Student: The target is the flavoprotein WrbA, with this sequence: MKRLLIVYHSQSGHTAQLADAVKAGADTADGIEVRCLKAFDAGVDDLAQCNALLLGTPENFGYMSGALKDFFDRTYYPLEGQLTGLPFAIFISAGNDGTNAVREIRRIATGYGWREVSEPHIARGEIQPADLDACHAIGAAMAEGLAMGIF

The starting minibinder is: MSEEERERERRRREAARTQLARMYDKLSREYLAAVAAGRPPSPEEEEEIQRKLRRLLRAIQRVDERSAEQEREEEEERR

Co-folded model of the target and the binder:
Amino acid sequence: MKRLLIVYHSQSGHTAQLADAVKAGADTADGIEVRCLKAFDAGVDDLAQCNALLLGTPENFGYMSGALKDFFDRTYYPLEGQLTGLPFAIFISAGNDGTNAVREIRRIATGYGWREVSEPHIARGEIQPADLDACHAIGAAMAEGLAMGIF
Amino acid sequence: MSEEERERERRRREAARTQLARMYDKLSREYLAAVAAGRPPSPEEEEEIQRKLRRLLRAIQRVDERSAEQEREEEEERR
């Protein structure tokens, strides 16, 4: 069974709302195991066993959260060279921007050799229904694409 | 099902359709870019790309069929 892994960090609850929507969307697909973990709870084994990856973080001070960076720091060298082509997508909560967090995650993903397969969603300010709808759609499309072998 | 719930499902289905269409476009553009750079796919790679594009179109079609089904259900409820 193919596994979709969602790894996220949330402090204020904003990113957690987005992650819940992503998971709900992914759960609509048949034949996919969906795992949703906070960044501090995710590790090498979780990443090594997934077939697609969704990454969520607030933008703090123009960067990704320290928790998501810690996940990358703990997993990069143990898995170096082993996850080339892993499909991934990004979701961000931000005050008024979020684009630098996306850029920094993309830089790390390039080092892993991952393949970005969906456009990121950036929720700015308070979470609106449209943000939840967009994240639900990302989760559904990622899980469906994985189930059908599109990646 | 309330009107609000139907509208939410419609919005989410349309957003998912948009994501699938973007996946189709991205795969198509990557193929064209590889050809333009003088690195065309092998026949086997070409078949794999075409298979993925067909699957994406089928997924989009299923979303459209579900949308049409919902519209018919709503019309029946108004009768």
């Amino acid at each position: 069974m193919k596994r979709l892994l969602i790894v996220y960090h949330s402090q204020s609850g904003h990113t957690a709302q987005l992650a819940d929507a992503v998971k709900a969307g992914a759960d609509t697909a048949d034949g996919i195991e969906v795992r949703c973990l906070k960044a501090f709870d995710a590790g090498v084994d979780d990443l090594a066993q997934c077939n697609a990856l969704l990454l969520g973080t607030p933008e703090n001070f123009g960067y990704m959260s320290g928790a998501l960076k810690d996940f990358f720091d703990r997993t990069y060298y143990p898995l170096e060279g082993q996850l080339t082509g892993l499909p991934f997508a990004i979701f961000i909560s931000a005050g008024n921007d979020g684009t630098n967090a996306v850029r920094e995650i993309r830089r790390i993903a390039t080092g892993y050799g991952w393949r970005e397969v969906s456009e990121p969603h950036i929720a700015r300010g308070e979470i609106q229904p449209a943000d939840l709808d967009a994240c639900h759609a990302i989760g559904a499309a990622m899980a469906e694409g994985l189930a059908m072998g599109i990646f | 099902m309330s009107e609000e719930e139907r509208e939410r499902e419609r919005r989410r289905r349309e957003a998912a359709r948009t994501q699938l269409a973007r996946m189709y476009d991205k795969l198509s553009r990557e193929y064209l870019a590889a050809v333009a750079a003088g690195r065309p796919p092998s026949p086997e790679e070409e078949e794999e790309i075409q298979r993925k594009l067909r699957r994406l179109l089928r997924a989009i079609q299923r979303v459209d069929e579900r949308s049409a089904e919902q519209e018919r259900e709503e019309e029946e409820e108004r009768r």

Tutor: Every structure and change in binding we discuss is a computational prediction rather than an experimental observation.

Student: The first round is R8S. How does it fare?

Tutor: It is predicted to be harmful, so the starting design remains the current lead. R8, in the binder's first helix, only grazes the target's D133. With serine there, the model cannot place the binder with confidence. Arginine may offer a useful positive charge near that aspartate, but so faint a contact hardly explains the result.

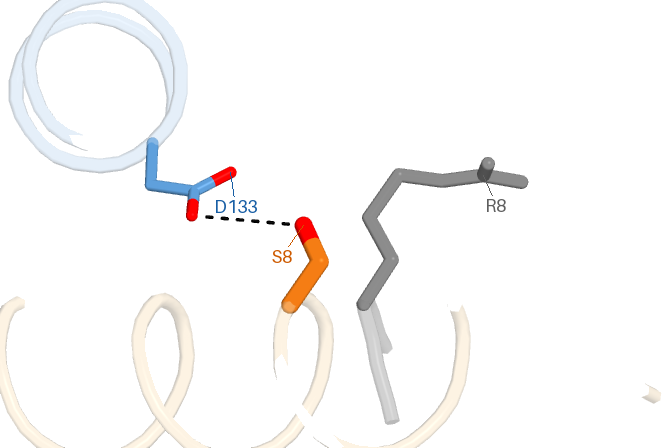
R8S beside the target's D133, with the old side chain in gray, the new one in orange and target residues in blue. In every panel, a dashed line is a polar contact in that particular model; the text follows the consensus of the predictions, so the two can differ.

Student: What about R22Q?

Tutor: That swap is predicted to be tolerated, with no real gain, and is not kept. R22, also in the first helix, just brushes the target's E119, whereas glutamine rests against it. Meanwhile, the binder's M23 loses its contact with the target's M142. These changes may offset each other, or both may matter little.

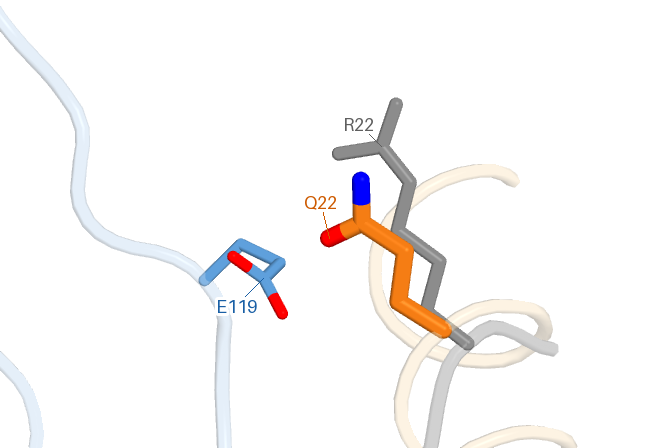
The R22Q swap, shown with the target's E119.

Student: And R8Y?

Tutor: The calculation disfavors it. Arginine's light touch on the target's D133 again gives way to an uncertain binding pose. Tyrosine is much larger than serine, so bulk alone does not seem to replace whatever arginine supplies.

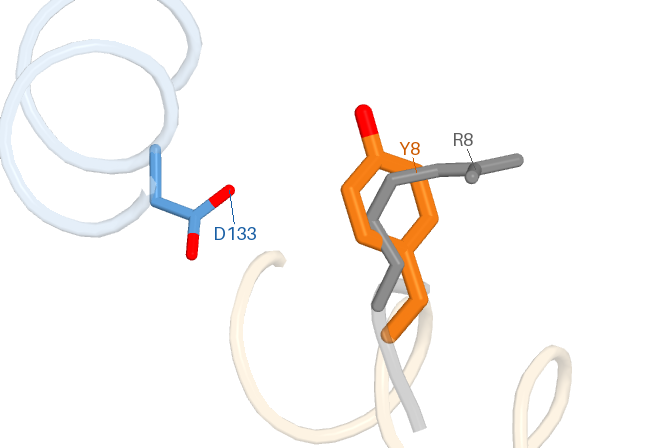
The R8Y swap, shown with the target's D133.

Student: What does A59G do?

Tutor: It is predicted to be harmless but no better, so the current lead stands. A59, in the binder's second helix, sits against the target's M148. Glycine has no side chain and keeps no consistent contact, which suggests that alanine's methyl group contributes little.

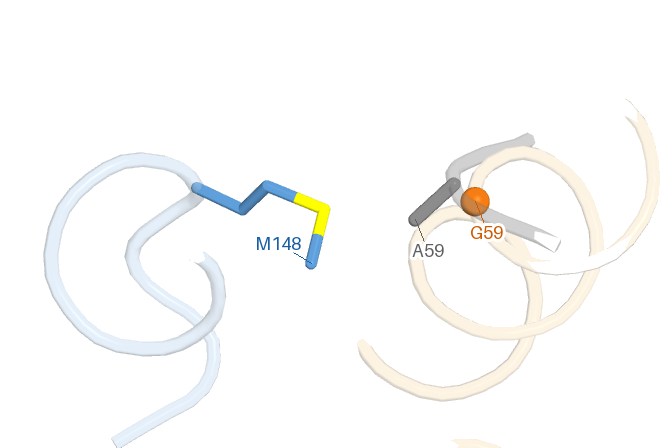
The A59G swap, shown with the target's M148.

Student: How does R11N turn out?

Tutor: It is expected to reduce affinity. R11, in the first helix, forms a salt bridge with the target's D133, and the asparagine variant has no reliable pose. Asparagine is shorter and neutral, so the loss of that charge pairing is a plausible cause.

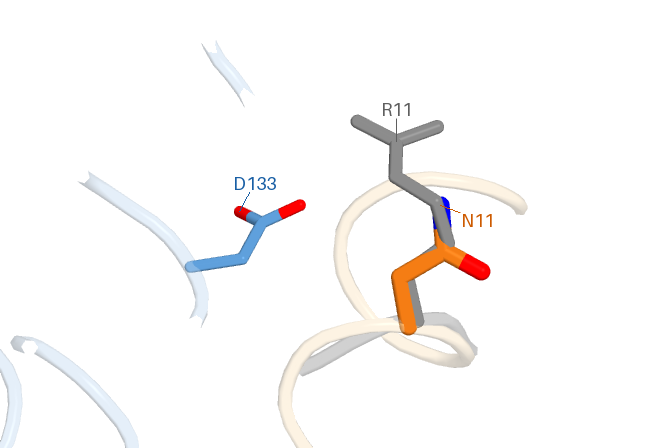
The R11N swap, shown with the target's D133.

Student: What happens with L20I?

Tutor: Predicted affinity is essentially unchanged, and leucine stays. L20, in the first helix, lies against the target's A141. Isoleucine is equally large but branches closer to the backbone, and it makes no lasting contact with the target. That particular touch appears dispensable.

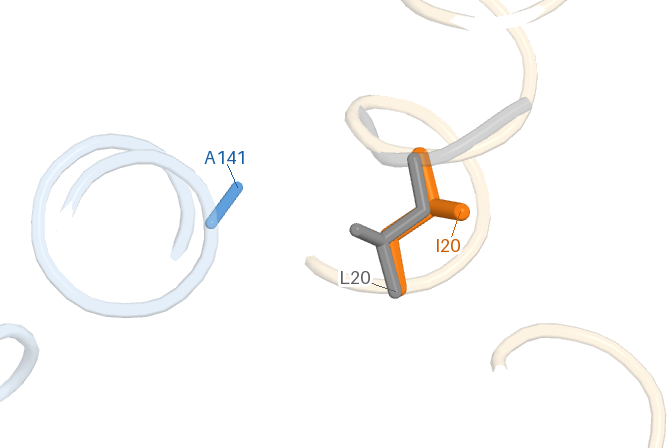
The L20I swap, shown with the target's A141.

Student: And G38A?

Tutor: The calculation is indifferent to it, so it is not adopted. Position 38 lies in a binder loop, where neither glycine nor alanine engages the target. The loop apparently accommodates the added methyl group.

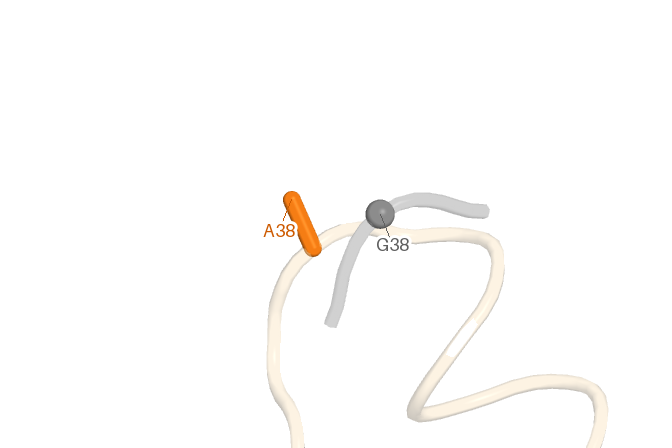
The G38A swap, with no target residue close enough to be drawn.

Student: What comes of R51V?

Tutor: It is predicted to be tolerated, without displacing the current lead. Position 51 is in the second helix, and neither arginine nor valine holds a contact with the target. Removing a positive charge here has no evident cost, so an arginine's value seems to depend on where it sits.

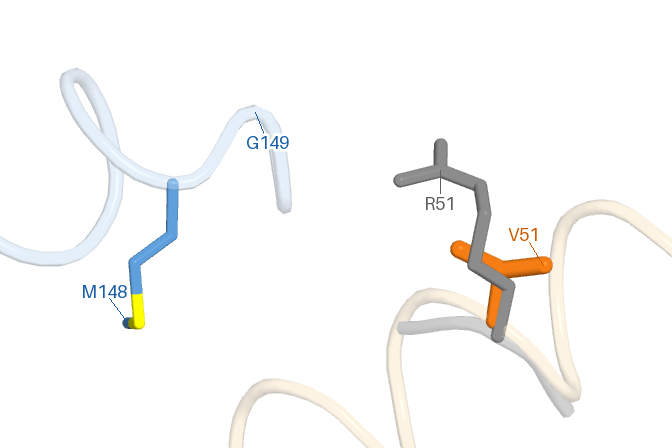
The R51V swap, shown with the target's M148 and G149.

Student: How about R62W?

Tutor: This one is predicted to destabilize the complex severely. R62, in the second helix, makes a salt bridge with the target's E144. With tryptophan, the model finds no convincing arrangement for the pair. A neutral indole ring cannot replace the charge pairing, and its rigid bulk may also fit poorly, though this swap cannot separate those effects.

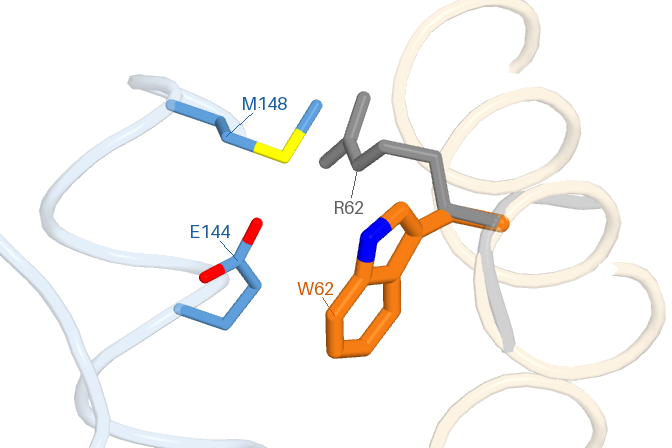
The R62W variant laid onto the earlier design's pose, with the target's E144 and M148.

Student: What is the result for R8H?

Tutor: It is predicted to be damaging. Like serine and tyrosine, histidine leaves the pose in doubt, where arginine lightly touched the target's D133. Histidine is mostly uncharged at neutral pH, so all these replacements fit the idea that a long, positive side chain helps here. That remains an inference.

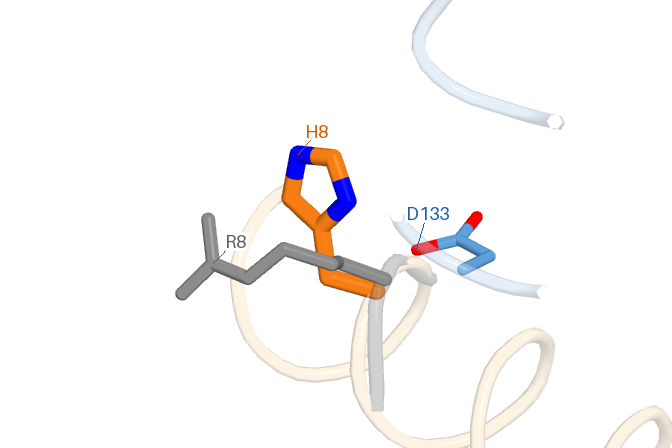
The R8H swap, shown with the target's D133.

Student: And A59M?

Tutor: A59M is expected to enhance affinity, and it becomes the current lead. Alanine reached only the target's M148, while methionine keeps that contact and also lies against E144. Its long, flexible side chain can cover both a fellow methionine and the carbon stem of a glutamate. Since glycine made little difference, the likely lesson is that alanine left usable space unfilled.

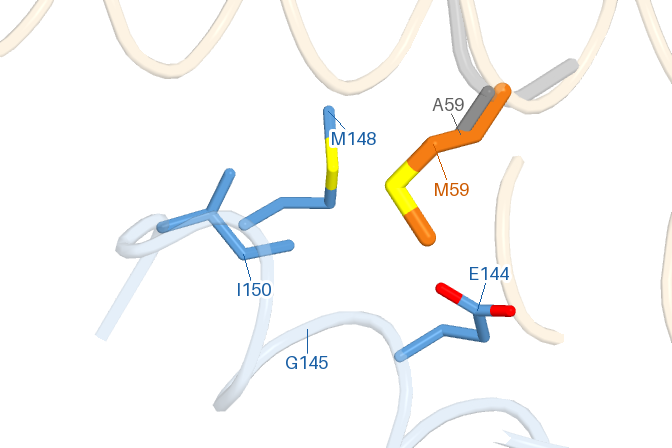
The A59M swap, shown with the target's E144, G145, M148 and I150.

Student: What does A16M do on that background?

Tutor: It is predicted to be strongly advantageous, and the current lead now carries A16M + A59M. Before this swap, A16 in the first helix only skims the target's A137. Methionine stretches across A140, A141 and E144 on the target's helix. Alanines are so small that they leave an open, nonpolar surface, and covering it probably accounts for the gain.

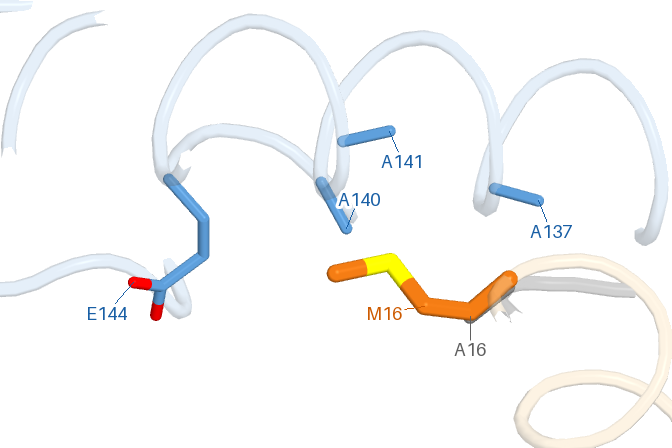
The A16M swap, shown with the target's A137, A140, A141 and E144.

Student: How does R12S fare?

Tutor: The calculation heavily disfavors it. R12, in the first helix, leans on the target's D133 and H136 and forms a salt bridge with D133. Serine retains only a faint touch on H136. The binder's R11 also stops packing against D133, and its M59 against the target's M148. Arginine seems to supply both charge and reach, and may help seat the binder as a whole.

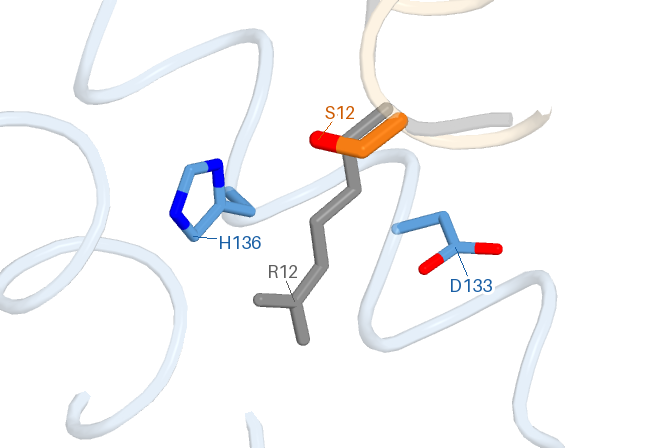
The R12S swap, shown with the target's D133 and H136.

Student: What about M16D?

Tutor: It is expected to reduce affinity sharply, so methionine stays. M16 covers the target's A140, A141 and E144, whereas the aspartate variant has no dependable pose. Aspartate would put a short, negative side chain against nonpolar alanines and near a glutamate. The cost of burying that charge, along with repulsion, could explain the loss.

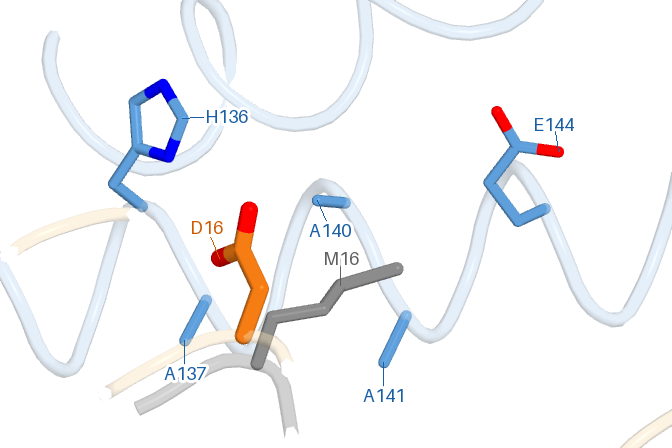
The M16D swap, shown with the target's H136, A137, A140, A141 and E144.

Student: And R12Y?

Tutor: It is predicted to be harmful, though less so than serine. Tyrosine still rests on the target's H136 but gives up arginine's packing and salt bridge with D133. Elsewhere, the binder's M23 gains contact with the target's M142, and its R55 hydrogen bonds to the backbone of the target's G149. The binder's R11 and R22, however, lose their packing on D133 and E119, respectively. My reading is that a ring preserves part of arginine's role but cannot supply its charge. R12 is retained.

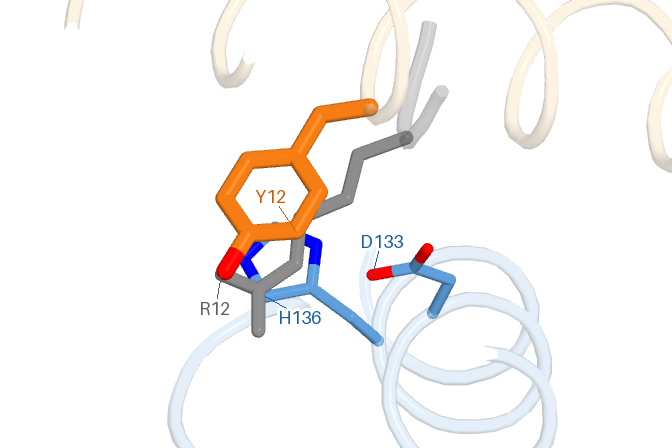
The R12Y swap, shown with the target's D133 and H136.

Student: What happens with Q19I?

Tutor: That swap is predicted to stabilize the complex, and it joins the current lead. Q19, in the first helix, hydrogen bonds to the target's S118 and sits against A137 and I138. Isoleucine gives up the hydrogen bond, keeps those nonpolar contacts and adds A141. A hydrogen bond at an interface must compete with water, so fuller hydrophobic packing is plausibly worth more here.

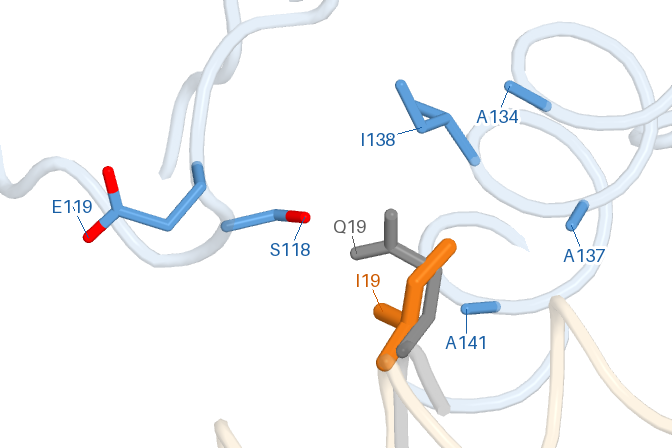
The Q19I swap, shown with the target's S118, E119, A134, A137, I138 and A141.

Student: Which design comes out best overall?

Tutor: The one carrying A16M + Q19I + A59M. It has a confidently modelled interface and is expected to bind far more strongly than the starting design. Its sequence is: MSEEERERERRRREAMRTILARMYDKLSREYLAAVAAGRPPSPEEEEEIQRKLRRLLRMIQRVDERSAEQEREEEEERR

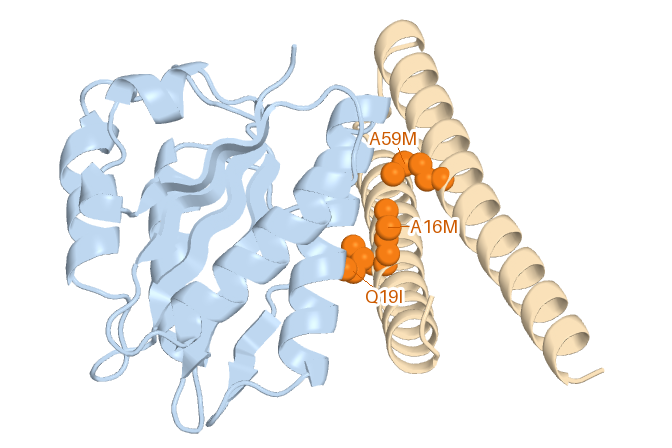
The whole final complex, with the target in pale blue, the binder in pale orange and the side chains that differ from the start as orange spheres.

Student: So what does this target want from a binder?

Tutor: The predictions favor sizeable nonpolar side chains over the target's alanine-rich helix and the loop that follows it. Methionine at binder position 16, the largest gain, covers A140, A141 and E144. Isoleucine at 19 covers A137, I138 and A141, and methionine at 59 meets E144, M148 and I150 in the final model.

Around that patch, they favor arginines facing the target's acidic residues: binder positions 11 and 12 with D133, and 62 with E144. Arginine is also preferred at 8, for less clear reasons.

Other contacts complete the modelled interface, although no swap tests them. The binder's M23 rests on the target's A141 and F151, and its E30 pairs with the target's R115. The binder's K52, R55 and L56 gather around the target's I150, with K52 and R55 hydrogen bonding to the backbone of F151 and M148, respectively.

The calculation is indifferent to the swaps tried at binder positions 20, 22, 38 and 51. What it suggests avoiding is a negative charge at 16, or a neutral replacement, small or aromatic, for the arginines near the target's D133 and E144.